Scientist: The target is an AAA family ATPase from Bacillales: MENEGQKSTIYLISGPVGVGKSTTSLTLAQTLKNCVLIEGDNILKMLEYGAETEWEDRLRITWDNILSITRNFLVNGYNIVIDFVVEEELEWFCRNLSDLPVTLNYVVLTAEKEQLFERIRMRGDSDSIERSLCLLNKLTSTPSNRPFLLKTTYKSTAEIVETIMNGRDFKVIV

The starting design is a 75-residue minibinder: SRPLTREERHFYLAAIELAAAERGRPGASKPLADARADVAEYANSDDPEIREQAERVLSGLSDAEWRDFFDSLSQ

Modelled complex:
Amino acid sequence: MENEGQKSTIYLISGPVGVGKSTTSLTLAQTLKNCVLIEGDNILKMLEYGAETEWEDRLRITWDNILSITRNFLVNGYNIVIDFVVEEELEWFCRNLSDLPVTLNYVVLTAEKEQLFERIRMRGDSDSIERSLCLLNKLTSTPSNRPFLLKTTYKSTAEIVETIMNGRDFKVIV
Amino acid sequence: SRPLTREERHFYLAAIELAAAERGRPGASKPLADARADVAEYANSDDPEIREQAERVLSGLSDAEWRDFFDSLSQ
């Protein structure tokens, strides 16, 4: 008896700090049926309480854990939203899921630089200002991200989530 | 934090680009010379606070001094 096309759906939500990744990811996960939310920053934070791990290893270990958690939820039949900045990891992540019947959607949330600056400034997160704006520039100037960019400026969370759910352009072709 | 004027916002964004270029940060959007030139225009601002801050950042800030600069934006 062959598989009748039953596939779990993954949404990988990237973007700079302060762009609204967590709000978008939570709302998306709550809208999808039978969905779990993986907040990658919470996994990264596990290494901050005493581990002596260089940044590159810390990021690699975090992605290994995200992958392991993702695979476990997939084999238990959940849909998944992952909230974490993606820079170089997309191809590797997709490759390590290719043995499972999954649809992967990738979204890079962006905003106008001025609005992102003001949002971070107004919330008092001075440590994130430079890093977030630099990450915005890097993500928007990386050619492979172009099909996955979603500008959030002047859009409600509901509009952003609807665009993500109805958008066929966010599907990653493996 | 209070609303910024248009000139203040544009100055702070130029200063942020300068900080990124000085550090060679992988998100820097322009060469150091261009980032410095953009900030240097604010040394002629009618706003004395903007002039003072423009001269300060052009003098070459340490990492700790840049942190203090960014902390002041959130007050």

How does it sit?

Colleague: Every pose and binding outcome here is predicted, with nothing measured. The binder's first and fourth helices and nearby loops meet a mostly helical patch, target residues 113 to 138. Binder L4, R9, Y12, L13, I16 and L73 surround target F117. Binder R23 and R25 form salt bridges with target E130, and binder E17 forms one with target K113.

Scientist: Binder L13 rests against target K113, E114 and F117, and G27's backbone hydrogen-bonds to target N137. Does L13F+G27S bring stronger binding than the start?

Colleague: No, predicted binding weakens sharply, and no reliable pose emerges. The ring may crowd F117, or the loop may need glycine's flexibility.

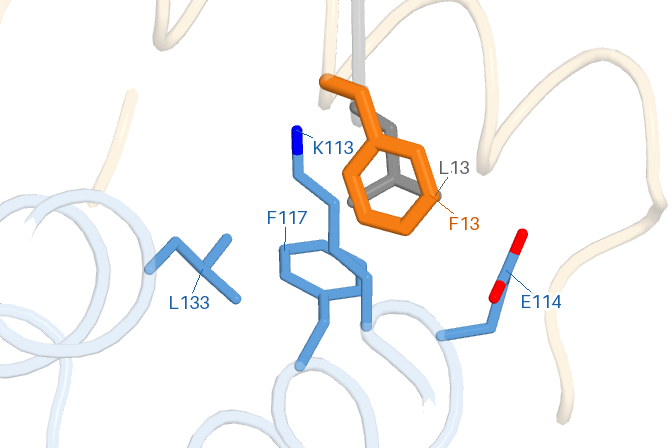
L13F near target K113, E114, F117 and L133, with the old side chain gray, the new one orange and target residues blue. Dashes in these pictures mark polar contacts in a single prediction; only those that persist from model to model count as bonds in the text.

Scientist: Binder S1 grazes target R121 and M122, and A20 has a backbone hydrogen bond to target E130. Does S1T+A20K help or hurt?

Colleague: It hurts badly in the prediction, leaving the binder's placement uncertain. Lysine may be too long for alanine's spot, though S1T could contribute.

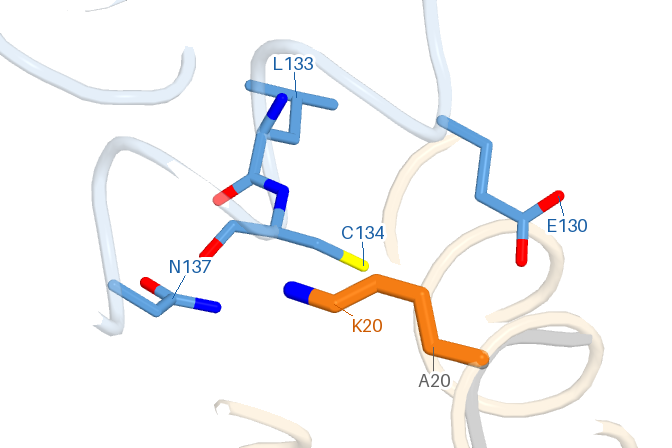
A20K laid onto the earlier pose, with target E130, L133, C134 and N137.

Scientist: Binder P3 only brushes target R121. What does P3R do to affinity?

Colleague: It leaves predicted affinity about the same, so the start stays the running best. Arginine also just brushes R121, suggesting this side chain matters little.

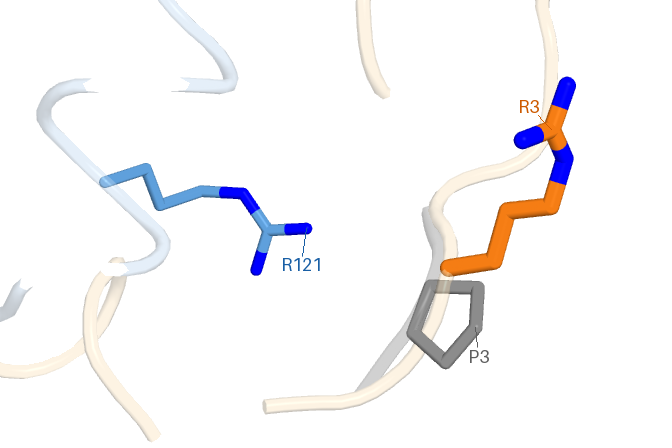
P3R beside target R121.

Scientist: Binder L4 lies against target F117 and R121. Is L4F bad news for binding?

Colleague: Yes, modelled binding is weaker. Phenylalanine touches the same residues, so the contacts don't explain it. A rigid ring may simply fit less well.

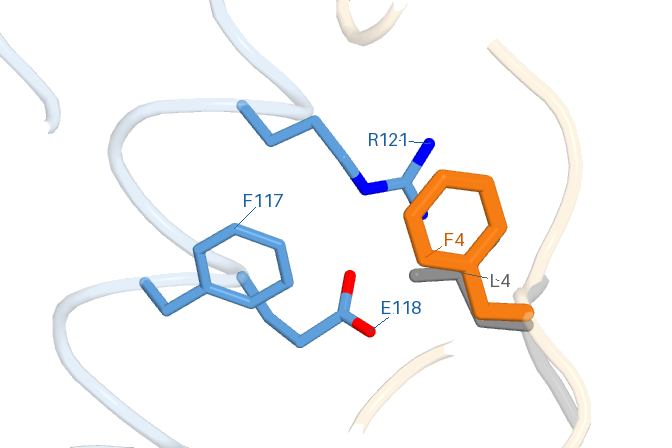
L4F with target F117, E118 and R121.

Scientist: Binder E8 has no lasting target contact, while R25 meets target C134 and pairs with E130. Does E8D+R25G improve affinity?

Colleague: No, predicted affinity drops. Neither new residue holds the target. Binder P26 gains contact with target K138, but A20 loses its hydrogen bond to E130, and L73 its packing against R121. Removing the salt bridge is a plausible cause, though E8D isn't separated out.

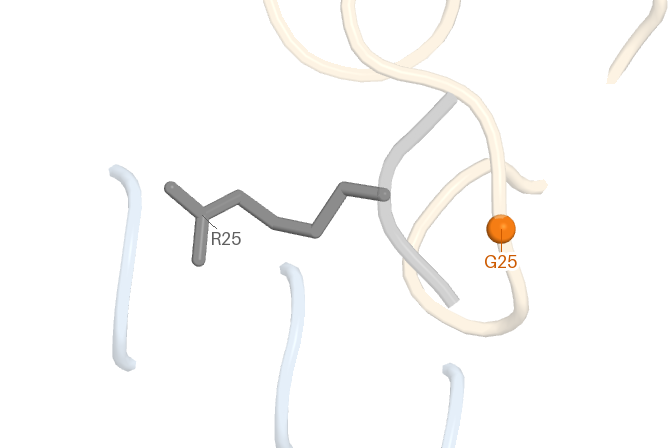
R25G, with the old binder laid onto the new pose and no target residue close enough to draw.

Scientist: Binder L73 nestles among target F117, R121 and I129, its backbone hydrogen-bonded to R121. Does L73E bind more strongly than the running best?

Colleague: No, computed binding is far weaker, with no dependable pose. Despite the nearby arginine, putting a charge against nonpolar F117 and I129 is probably costly.

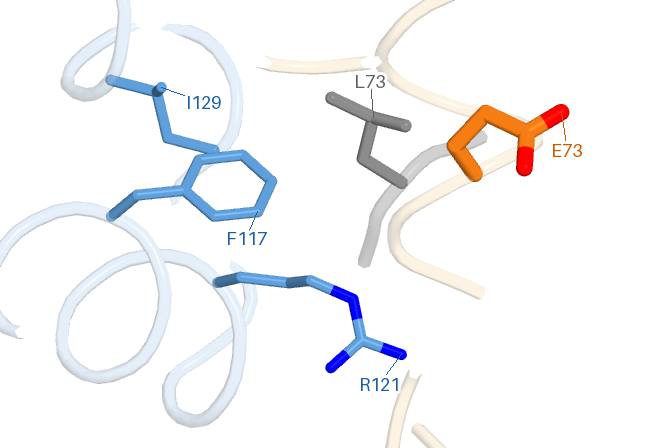
L73E among target F117, R121 and I129.

Scientist: L73W+S74D replaces that same leucine and binder S74, which touches target G124. Does it help or hurt?

Colleague: It hurts greatly, and the prediction settles on no clear arrangement. Tryptophan may be too bulky, or aspartate may be repelled by target D125 and D127.

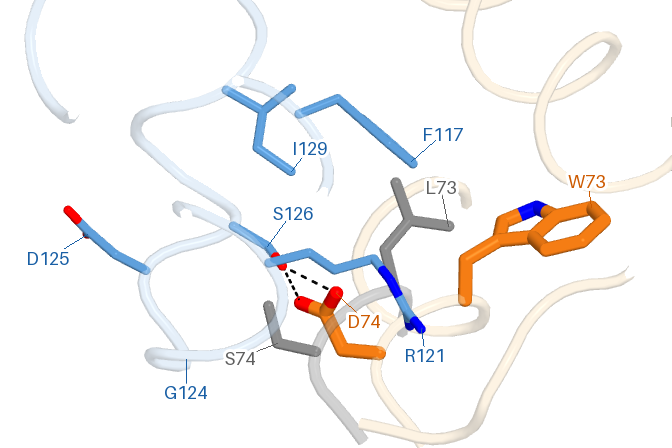
L73W+S74D with target F117, R121, G124, D125, S126 and I129.

Scientist: Binder R23 lies along target E130 and pairs with its charge. Binder D71 hydrogen-bonds to target S126, close to the like-charged D127. What does R23I+D71M do to affinity?

Colleague: It reduces predicted affinity steeply, and the pose becomes unreliable. Nonpolar side chains can make neither the salt bridge nor that hydrogen bond, which may outweigh any relief from repulsion.

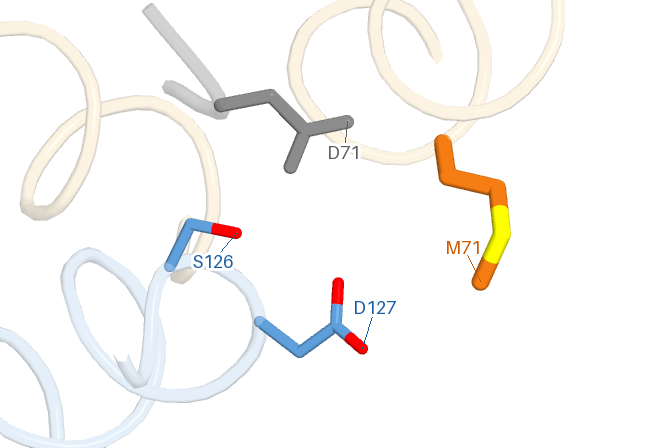
D71M laid onto the earlier pose, with target S126 and D127.

Scientist: Binder R9 leans on target E114 and F117, and L73 still meets F117, R121 and I129. Is R9K+L73S bad news?

Colleague: Yes, expected binding falls. Lysine touches E114 and E118 but leaves F117, and serine keeps only the backbone bond to R121. Binder F70 and S74 also lose contact with target E130 and G124, respectively. Both substitutions uncover F117, which may explain the decline.

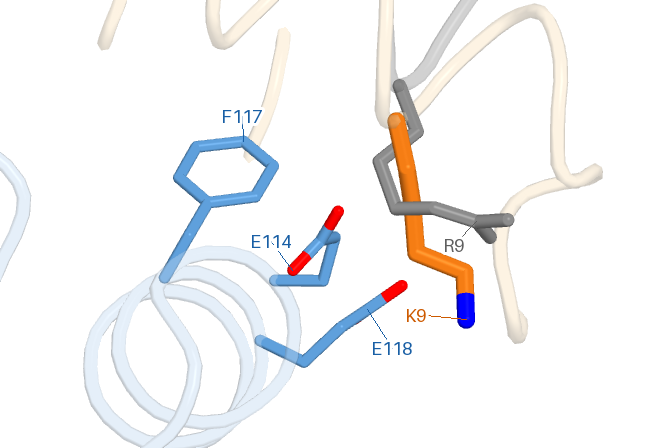
R9K with target E114, F117 and E118.

Scientist: Binder S1 makes only glancing contact with target R121 and M122. Does S1P improve affinity?

Colleague: Yes, predicted affinity improves, and this becomes the running best. Proline now sits against both residues. Its nonpolar ring probably suits methionine and the hydrocarbon stretch of arginine.

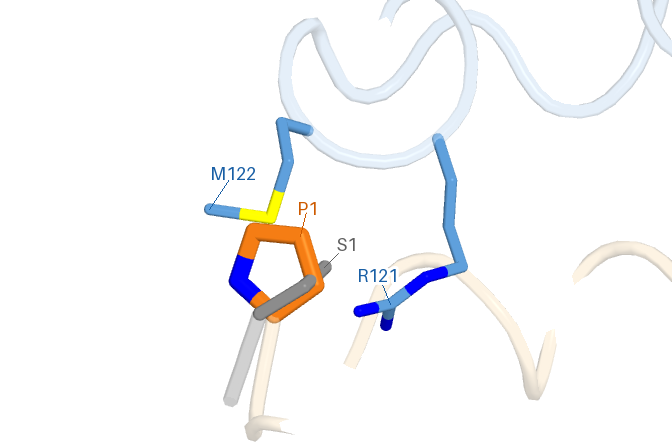
S1P beside target R121 and M122.

Scientist: In that design, binder L13 contacts target E114 and F117, and R23 retains its salt bridge to E130. Does L13M+R23N give stronger binding?

Colleague: No, modelled binding weakens. Methionine adds contact with target K113, but the short, neutral asparagine hardly reaches E130. I suspect the lost salt bridge, although methionine could share the blame.

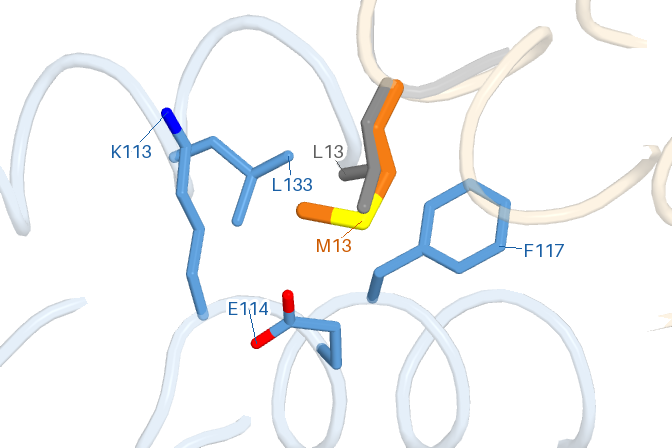
L13M with target K113, E114, F117 and L133.

Scientist: Binder R67 has no persistent target contact, and L73 now meets only target R121, through packing and its backbone bond. Does R67K+L73I help or hurt?

Colleague: It helps in the prediction, and both substitutions join the running best. Lysine forms a salt bridge with target D127. Isoleucine keeps the backbone bond and fits against F117 and I129, perhaps because its branched shape suits that nonpolar surface. Either could be responsible.

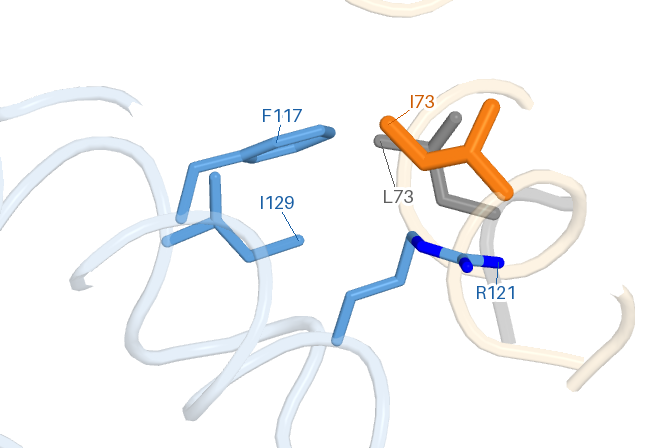
L73I among target F117, R121 and I129.

Scientist: Binder R9 still touches target E114 and F117, while L61 makes no consistent target contact. What does R9L+L61F do to affinity?

Colleague: It raises predicted affinity, and both are carried forward. Leucine keeps the same partners, F61 stays off the target, and binder L4 loses contact with F117. The contacts don't account for the gain. Leucine may suit F117 better than a charged side chain, or F61 may steady the binder's fold.

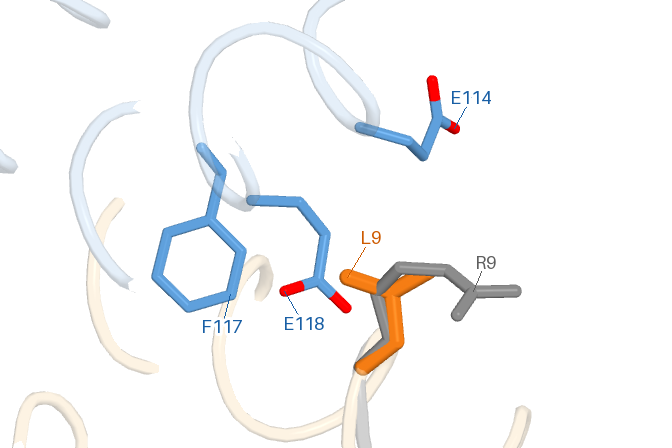
R9L with target E114, F117 and E118.

Scientist: Binder K67 has that salt bridge to target D127. Is K67A bad news?

Colleague: No, neither good nor bad: computed binding is about level, and the running best keeps K67. Alanine loses the contact, so the bridge seems dispensable. That hints that L73I mattered more in the earlier pair.

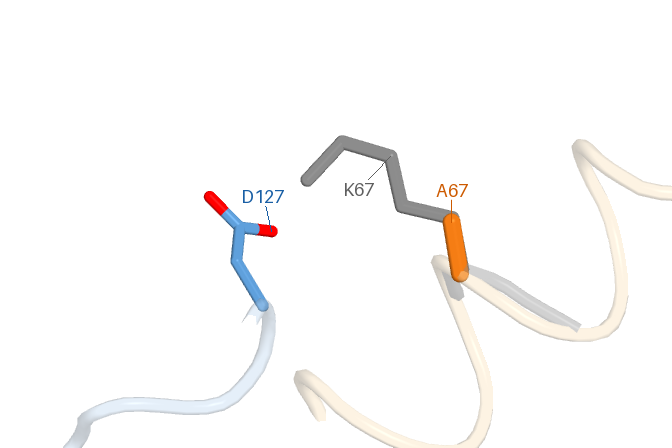
K67A near target D127.

Scientist: Binder A20 and F70 both rest against target E130. Does A20K+F70L improve affinity?

Colleague: No, predicted affinity drops a long way. Lysine touches target C134 instead, and leucine only skims S126, I129 and E130. Binder W66 gains a hydrogen bond to E130, but I16 loses its packing against I129 and E130, and R23 its packing against E130. Both designs containing A20K fare very poorly, suggesting tight space, though neither isolates it.

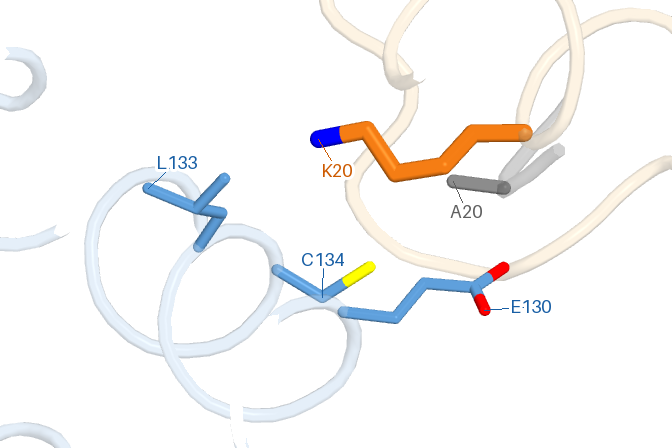
A20K with target E130, L133 and C134.

Scientist: Which design is best overall?

Colleague: The one carrying S1P+R9L+L61F+R67K+L73I, predicted to bind far better than the start, with a confidently modelled interface: PRPLTREELHFYLAAIELAAAERGRPGASKPLADARADVAEYANSDDPEIREQAERVLSGFSDAEWKDFFDSISQ

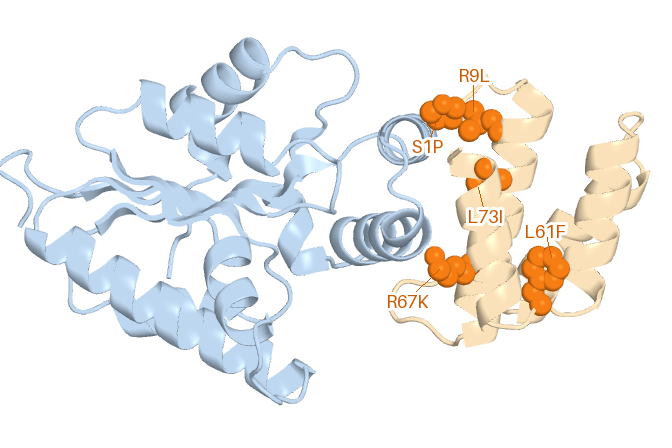
The final complex, with the target pale blue, the binder pale orange and side chains that differ from the start as orange spheres.

Scientist: What does this target want from a binder?

Colleague: The predictions favor covering target F117 and I129 with snug, largely nonpolar side chains: binder L9, Y12, L13, I16 and I73. At target R121 they favor binder P1, which also meets M122, along with L4 and backbone hydrogen bonds from positions 2 and 73.

Around target E130, they favor positive charge from binder R23 and R25, with a small A20 and an aromatic F70 alongside, though these lessons come from paired substitutions. Binder E17, G27 and D71 keep their polar links to target K113, N137 and S126. Positions 3 and 67 look tolerant.

The clearest things to avoid are glutamate at binder position 73 and phenylalanine at 4. With less certainty, avoid tryptophan or serine at 73, lysine at 20, and removing either arginine that pairs with target E130.